The target is a barstar (barnase inhibitor) domain-containing protein.

Target sequence: MKNKIHYILKQNIDEILSSEDFVILFDGKKIRNKNELFSFLEETMDLPDSDNWSSLIDWLTDLSWLKADKYAFVFDNYNSFLADDFVSKELFLEILKEDVLPWWENDAKKYVVGGVAKSFQVYIIKND

Starting minibinder sequence: MLEDLSPEELAAEMKRLARAFGLPVDDEVFSPYRTKRKLERRAGPEVAEAFMRLLVARQAARQEERRR

Modelled complex:
């Protein structure tokens, strides 16, 4: 399965995720701006330190301190996510689509000695 | 030689290479993989590969710093 951004119904999420997935659940009602996003990611993924986009890209393409081979970013309440910071919302999704997902699908195993591909999926829950 | 460079020095070399081929560099949002794709289109596969070697060296240097 290719790494991509999926739009799904909430009732389908349990069928899609497995116990092997490292799941990060983004509640859009709780993450309103860039600072809250970075704090959330530091807390939930044990990031060493991240306060800018370049560092975040580096960490999300490294993941060596985590042991999982499958990652799932799940967005609930997506309309509220980064609602106070539209520039950051567009940029974060662009980073996932253009940097993170392709890196783990192909580039890590191509360029890193001993590198492996990882499943990295983004699920945006559609509102009814 | 690349083994002797810090992560910061390697990042600077990556940005210098991108600037040498006319790509804009935003220090706050530097996307290595989009930059690699743009370098390949503008300068060919050899330059893109050189850029990727710098990236891999920087990842290794950052991992070594974390082991301390």
């Amino acid at each position: 399965m290719k790494n991509k951004i999926h739009y799904i119904l909430k009732q389908n999420i349990d069928e899609i995720l497995s116990s092997e997935d490292f799941v990060i659940l983004f509640d859009g009602k709780k993450i309103r701006n860039k600072n809250e996003l970075f704090s959330f990611l530091e807390e939930t993924m044990d990031l060493p330190d991240s306060d800018n986009w370049s560092s975040l890209i580096d960490w999300l393409t490294d993941l060596s301190w985590l042991k999982a081979d499958k990652y799932a970013f799940v967005f609930d309440n997506y309309n509220s996510f980064l609602a106070d910071d539209f520039v950051s919302k567009e940029l974060f999704l662009e980073i996932l689509k253009e940097d993170v997902l392709p890196w783990w699908e192909n580039d890590a195993k191509k360029y890193v000695v001993g590198g492996v591909a990882k499943s990295f999926q983004v699920y945006i829950i559609k509102n009814d | 030689m690349l083994e002797d460079l810090s992560p910061e020095e390697l990042a600077a070399e990556m940005k210098r290479l991108a600037r040498a081929f006319g790509l804009p560099v935003d220090d706050e949002v530097f996307s290595p993989y989009r930059t690699k794709r743009k370098l390949e289109r503008r300068a060919g596969p050899e330059v893109a590969e050189a850029f990727m070697r710098l990236l891999v060296a920087r990842q290794a240097a950052r991992q070594e710093e974390r082991r301390r």

All structures and binding effects here are computed, and it would take experiments to confirm them.

The binder variant with Arg66 to Asp shows poorer predicted binding than its parent, the starting design. Arg66, on helix 3, rests against the target's Trp59, forms a salt bridge with its Asp62 and hydrogen bonds to its Ser64. The variant cannot be placed reliably, plausibly because a short acidic side chain loses that reach and repels Asp62. The mutation is dropped.

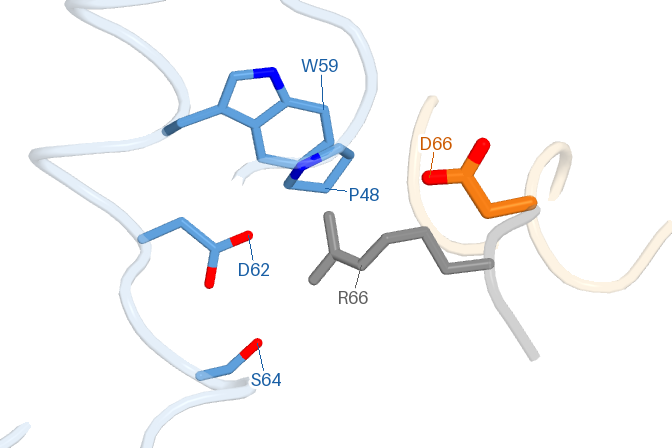
Arg66 to Asp, with the old side chain gray, the new one orange, and target Pro48, Trp59, Asp62 and Ser64 blue. Here and below, any dashes link polar atoms that lie close in one sampled model; some don't hold up in repeat predictions, and the text doesn't count them.

Adding Tyr33 to Asn to the binder is predicted to make binding no different. On helix 2, the tyrosine lies against target Trp103. Asparagine instead touches target Asp99, makes a backbone hydrogen bond to it and also bonds to target Asp107, while binder Pro32 meets target Ile57. The new contacts seem to offset the lost ring, and the parent stays.

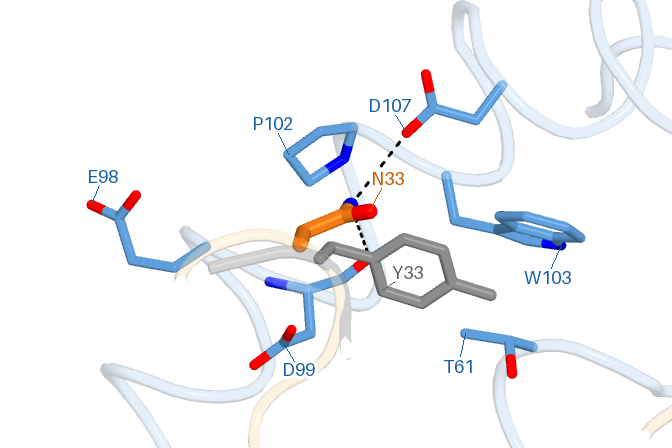
Tyr33 to Asn, with target Glu98, Asp99, Pro102, Trp103 and Asp107.

For Met52 to Ile together with Val56 to Phe, predicted affinity stays at the parent's level. Either side chain at position 52 contacts target Trp103 and Tyr111, and Phe56 reaches both rings where valine meets only Tyr111. Binder Gln59 gains contact with target Asp62, while binder Arg34 loses its packing against target Glu94. The rearrangement brings no net benefit, so neither mutation is kept.

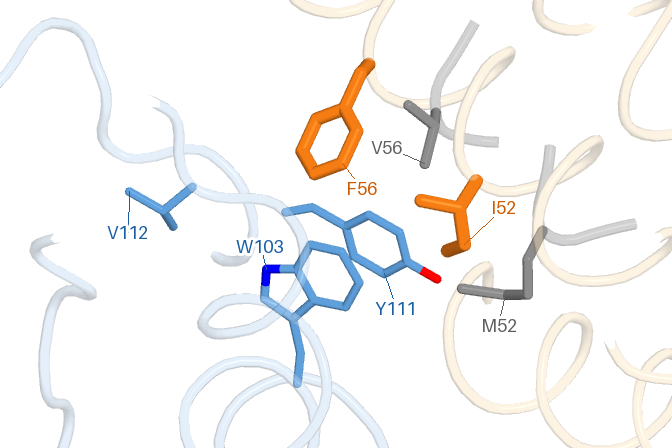
Met52 to Ile and Val56 to Phe, with target Trp103, Tyr111 and Val112.

Against the parent, Val29 to Asn with Glu49 to Gln is predicted to lose on binding. In the binder's loop, Val29 nestles against target Trp53 and Leu91, and on helix 3, Glu49 leans on target Tyr111. The variant has no dependable modelled placement. A polar amide probably suits the greasy patch less well than valine, although the trial cannot separate the two mutations. Both are dropped.

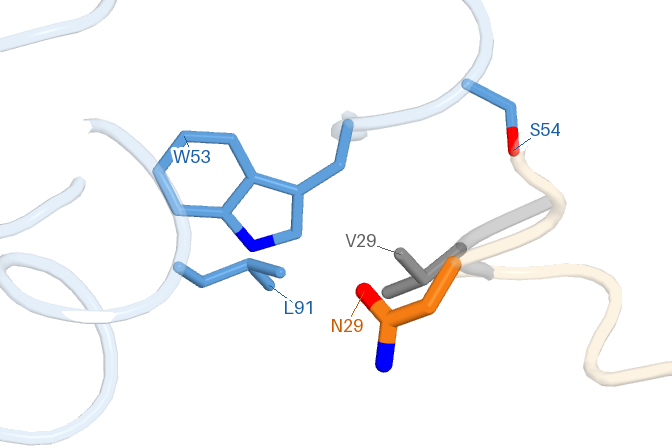
Val29 to Asn, with target Trp53, Ser54 and Leu91.

The Glu28 to His variant shows essentially unchanged predicted binding. This loop residue hydrogen bonds to target Ser54 through its backbone, and histidine preserves part of that bonding. Reliance on the main chain may explain why such a different side chain is tolerated. The parent keeps Glu28.

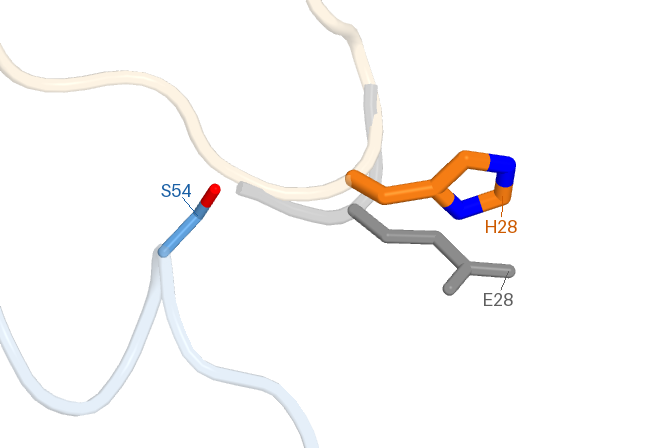
Glu28 to His, with target Ser54.

Adding Met52 to His and Gln59 to Ala is expected to make binding weaker. On the parent's helix 3, Met52 sits against target Trp103 and Tyr111, whereas Gln59 only grazes target Thr61 and Asp62. How the variant would dock is uncertain. Losing a flexible, nonpolar side chain beside the two rings is a reasonable explanation, but the alanine may contribute too. Neither is carried forward.

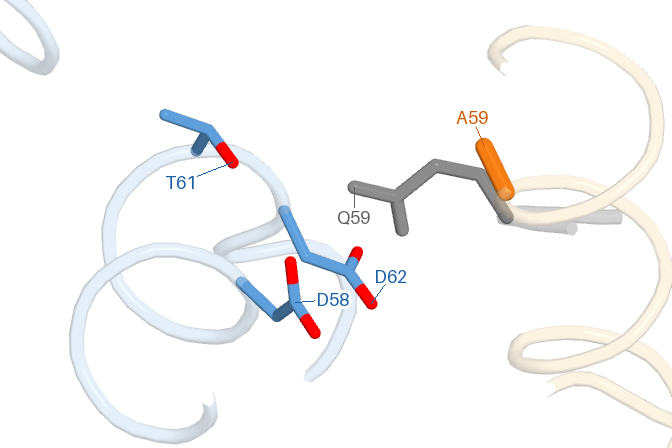
Gln59 to Ala, laid onto the parent's pose, with target Asp58, Thr61 and Asp62.

With Pro7 to Ala, predicted affinity improves over the parent. Neither residue makes lasting contact with the target from this position on helix 1, and elsewhere binder Arg34 loses its packing against target Glu94. The contacts do not explain the gain. The Ala7 variant becomes the parent.

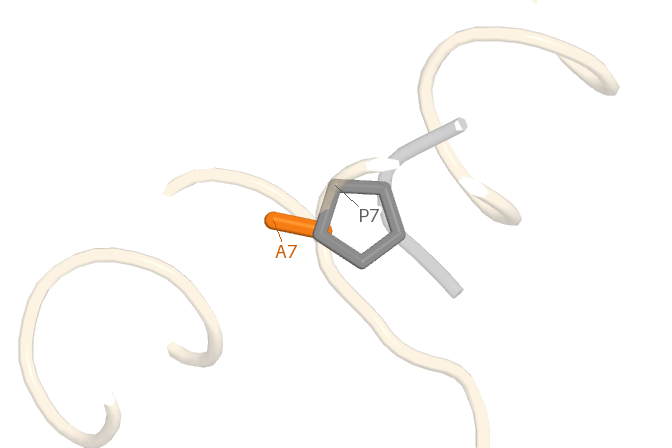
Pro7 to Ala, with no target residue near enough to draw.

Against this parent, Glu49 to Thr with Arg62 to Glu is predicted to lose on binding by a wide margin. Binder Glu49 hydrogen bonds to target Tyr111, and binder Arg62 lies along target Trp59 while pairing with target Asp62. No trustworthy complex emerges for the variant. Charge reversal beside an aspartate is a likely cause, echoing position 66, but the threonine's share is unknown. Both mutations are discarded.

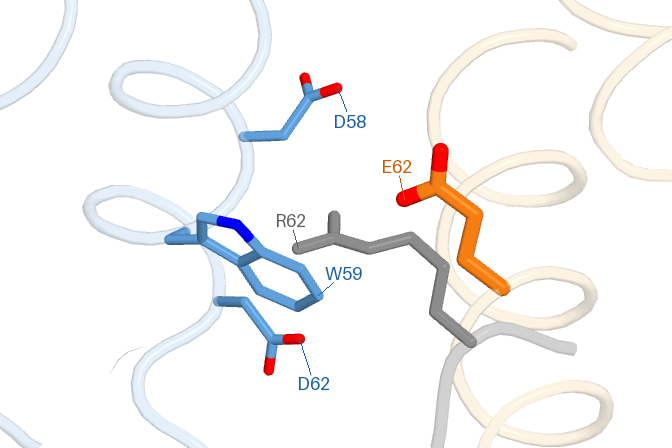
Binder Arg62 to Glu, with target Asp58, Trp59 and Asp62.

Asp26 to Thr in the binder produces looser predicted binding than the parent. The loop aspartate only brushes target Ser54, and threonine makes no consistent contact. So small a change at the interface leaves the loss unexplained. Asp26 stays.

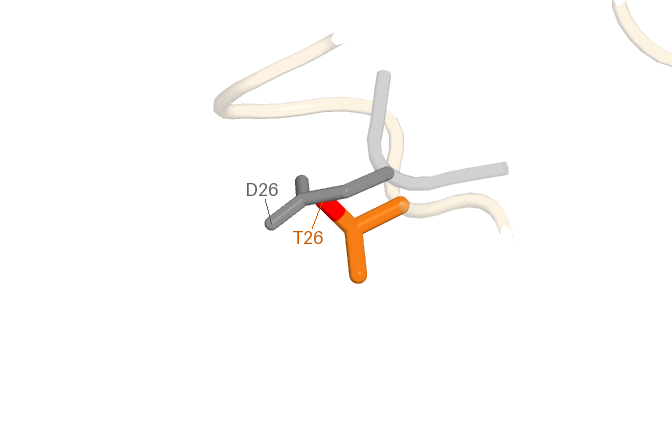
Asp26 to Thr, with no target residue within drawing distance.

The Phe30 to Thr variant shows poorer computed binding. Phe30, also in the binder's loop, makes a backbone hydrogen bond to target Ser54, and the variant's position on the target is unresolved. Threonine has the same backbone groups, so the ring may help shape the loop that presents them. The mutation is dropped.

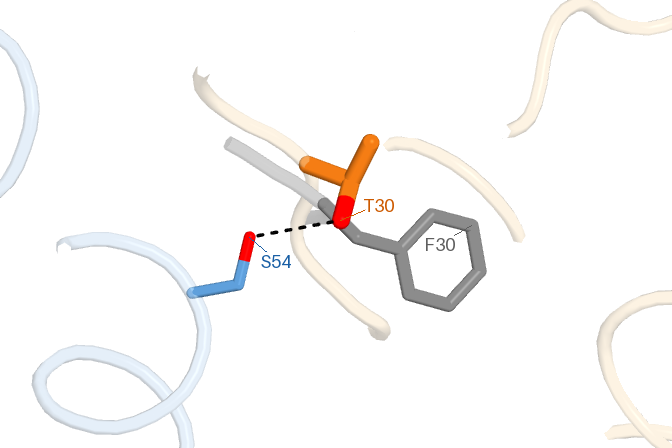
Phe30 to Thr, with target Ser54.

Adding Gln59 to Arg to the binder is predicted to make binding tighter. Glutamine simply rests against target Asp62. Arginine keeps that contact, forms a salt bridge with target Asp58, and lies against target Thr61, hydrogen bonding to both its side chain and its backbone. A long, positive side chain with several hydrogen bond donors appears well matched to this acidic stretch. This variant becomes the parent.

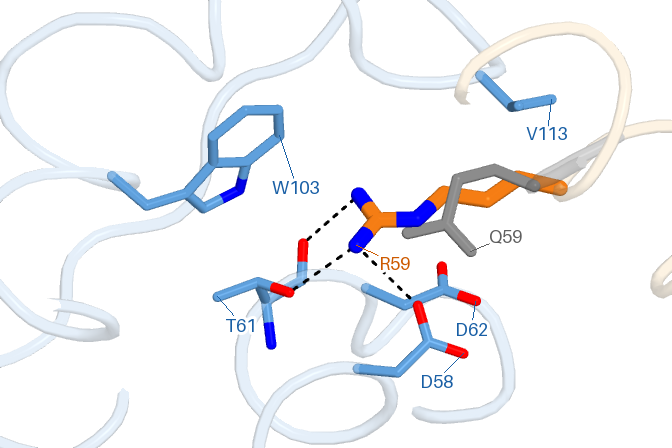
Gln59 to Arg, with target Asp58, Thr61, Asp62, Trp103 and Val113.

With Leu5 to Met, the parent's predicted affinity is retained. The position lies in a loop near the binder's N terminus, where neither side chain steadily engages the target, which fits a neutral result. Leu5 stays.

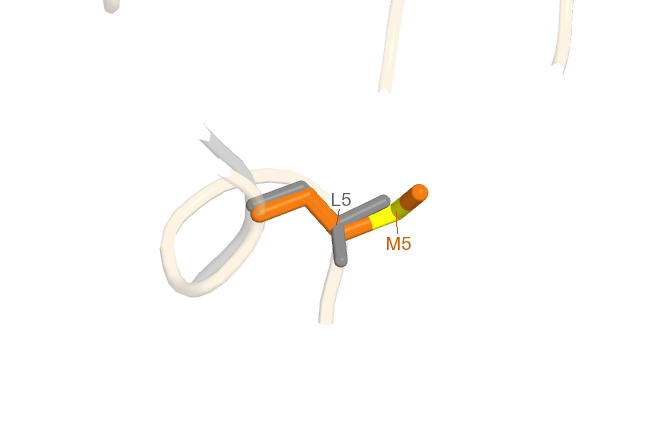
Leu5 to Met, with no target residue close enough to show.

Against the parent, Tyr33 to Arg with Arg58 to Phe is predicted to win on binding. In this parent, Tyr33 contacts target Pro102, Trp103 and Asp107 and hydrogen bonds to target Asn106. Arg33 gives up that bond but keeps the packing, and it adds contact with the target's Asp99, a salt bridge to its Asp107 and a hydrogen bond to the backbone of its Glu98. On helix 3, Phe58 only skims target Asp58, with which Arg58 forms a salt bridge.

Nearby contacts shift too: binder Pro32 meets target Trp103, for example, and binder Lys36 loses its salt bridge to target Asp107. The contacts suggest that Arg33 suits its acidic surroundings, but this trial isolates neither mutation. Both enter the parent.

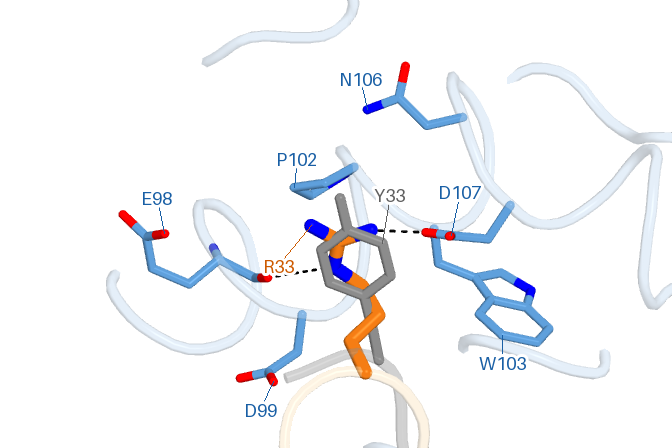
Tyr33 to Arg, with target Glu98, Asp99, Pro102, Trp103, Asn106 and Asp107.

Leu17 to Phe and Glu28 to Asp together produce tighter predicted binding than the parent. Position 17, on helix 1, has no persistent target contact before or after. The shorter Asp28 trades glutamate's contacts with target Trp53 and backbone bonds to target Ser54 for a side-chain bond to Ser54.

Binder Phe30, Pro32 and Arg34 gain contact with target Asp58, Thr61 and Ile57, respectively. Meanwhile binder Val29 leaves target Leu91, and binder Phe30 and Ser31 lose their bonds to target Ser54 and Asp99. The loop seems to settle differently, though the gain cannot be assigned to either mutation. Both are carried forward.

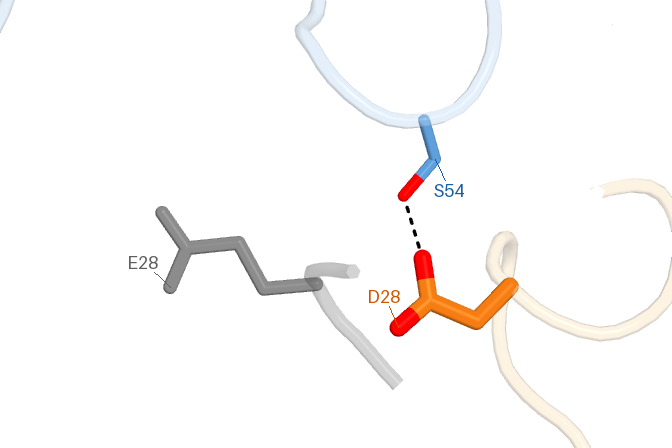
Glu28 to Asp, with the old binder laid onto the new pose beside target Ser54.

The Arg33 to His variant shows poorer predicted binding. Histidine still touches target Pro102, but it makes a hydrogen bond to target Asp107 in place of the salt bridge and loses the contacts with target Glu98, Asp99 and Trp103. The binder's loop also rearranges its bonds to target Ser54. Since histidine is shorter and mostly neutral, this single mutation suggests that arginine's reach and charge matter here. Arg33 stays.

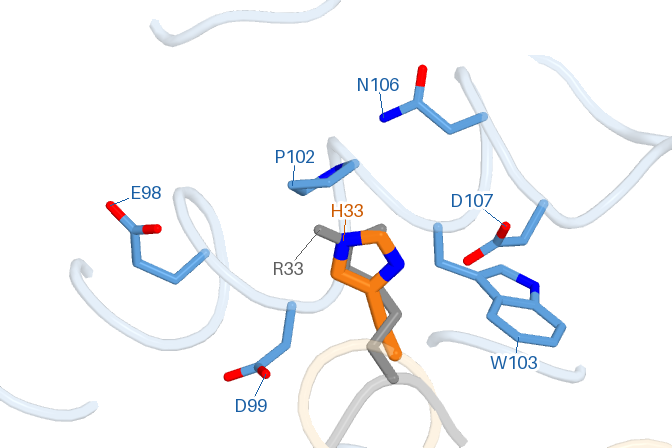
Arg33 to His, with target Glu98, Asp99, Pro102, Trp103, Asn106 and Asp107.

Adding Leu55 to Phe to the binder is expected to make binding tighter. Leucine has no stable hold on the target from this spot on helix 3, whereas phenylalanine reaches target Trp103 and Tyr111. The larger ring probably covers more of this aromatic patch. In the loop, binder Asp27 and Asp28 gain backbone bonds to target Ser54, and Asp28 also to target Trp53, while its side-chain bond and some neighbouring packing are lost. The mutation is kept.

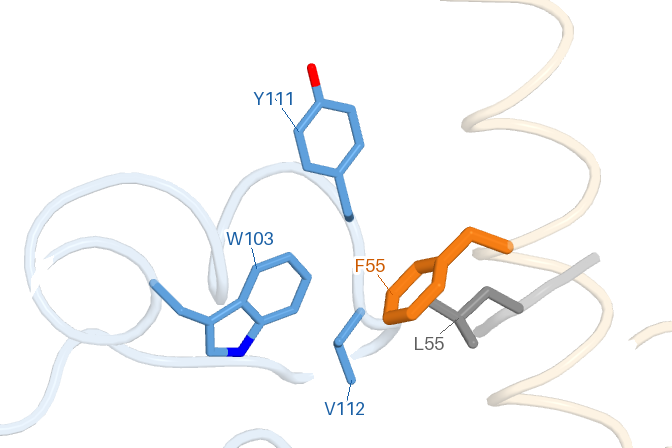
Leu55 to Phe, with target Trp103, Tyr111 and Val112.

The best design overall carries Pro7 to Ala, Leu17 to Phe, Glu28 to Asp, Tyr33 to Arg, Leu55 to Phe, Arg58 to Phe and Gln59 to Arg. It is predicted to bind far better than the starting design, and its interface is modelled with confidence.

Final sequence: MLEDLSAEELAAEMKRFARAFGLPVDDDVFSPRRTKRKLERRAGPEVAEAFMRLFVAFRAARQEERRR

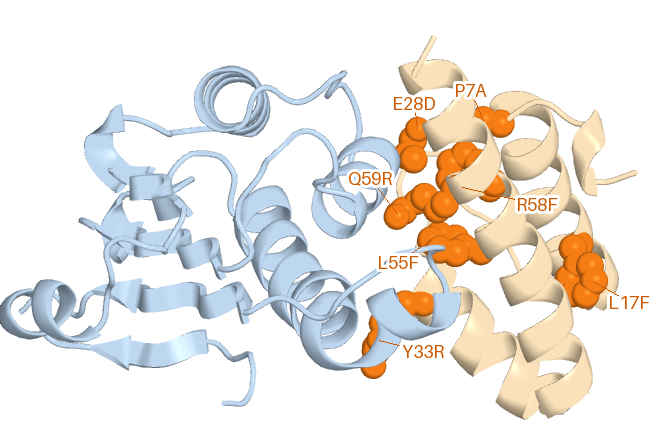
The final complex, with the target pale blue, the binder pale orange and the side chains that differ from the start as orange spheres.

Against this target, the predictions favor long, positive side chains facing its acidic residues: binder Arg59 and Arg62 at target Asp58 and Asp62, binder Arg33 at target Asp107, and binder Arg34, never varied, at target Glu94 and Asp99. They also favor nonpolar cover for target Trp103 and Tyr111, with an aromatic ring at binder position 55 flanked by hydrophobic residues at 52 and 56. The binder's loop from 27 to 30 supplies backbone hydrogen bonds to target Ser54 and sets Val29 against target Trp53 and Leu91. Ala7 and Asp26 are preferred in the binder for reasons the contacts do not reveal.

The predictions disfavor an acid at binder position 66, histidine at 33 and threonine at 30. An acid at 62 and polar residues at 29 or 52 also look best avoided, though that evidence comes only from paired mutations.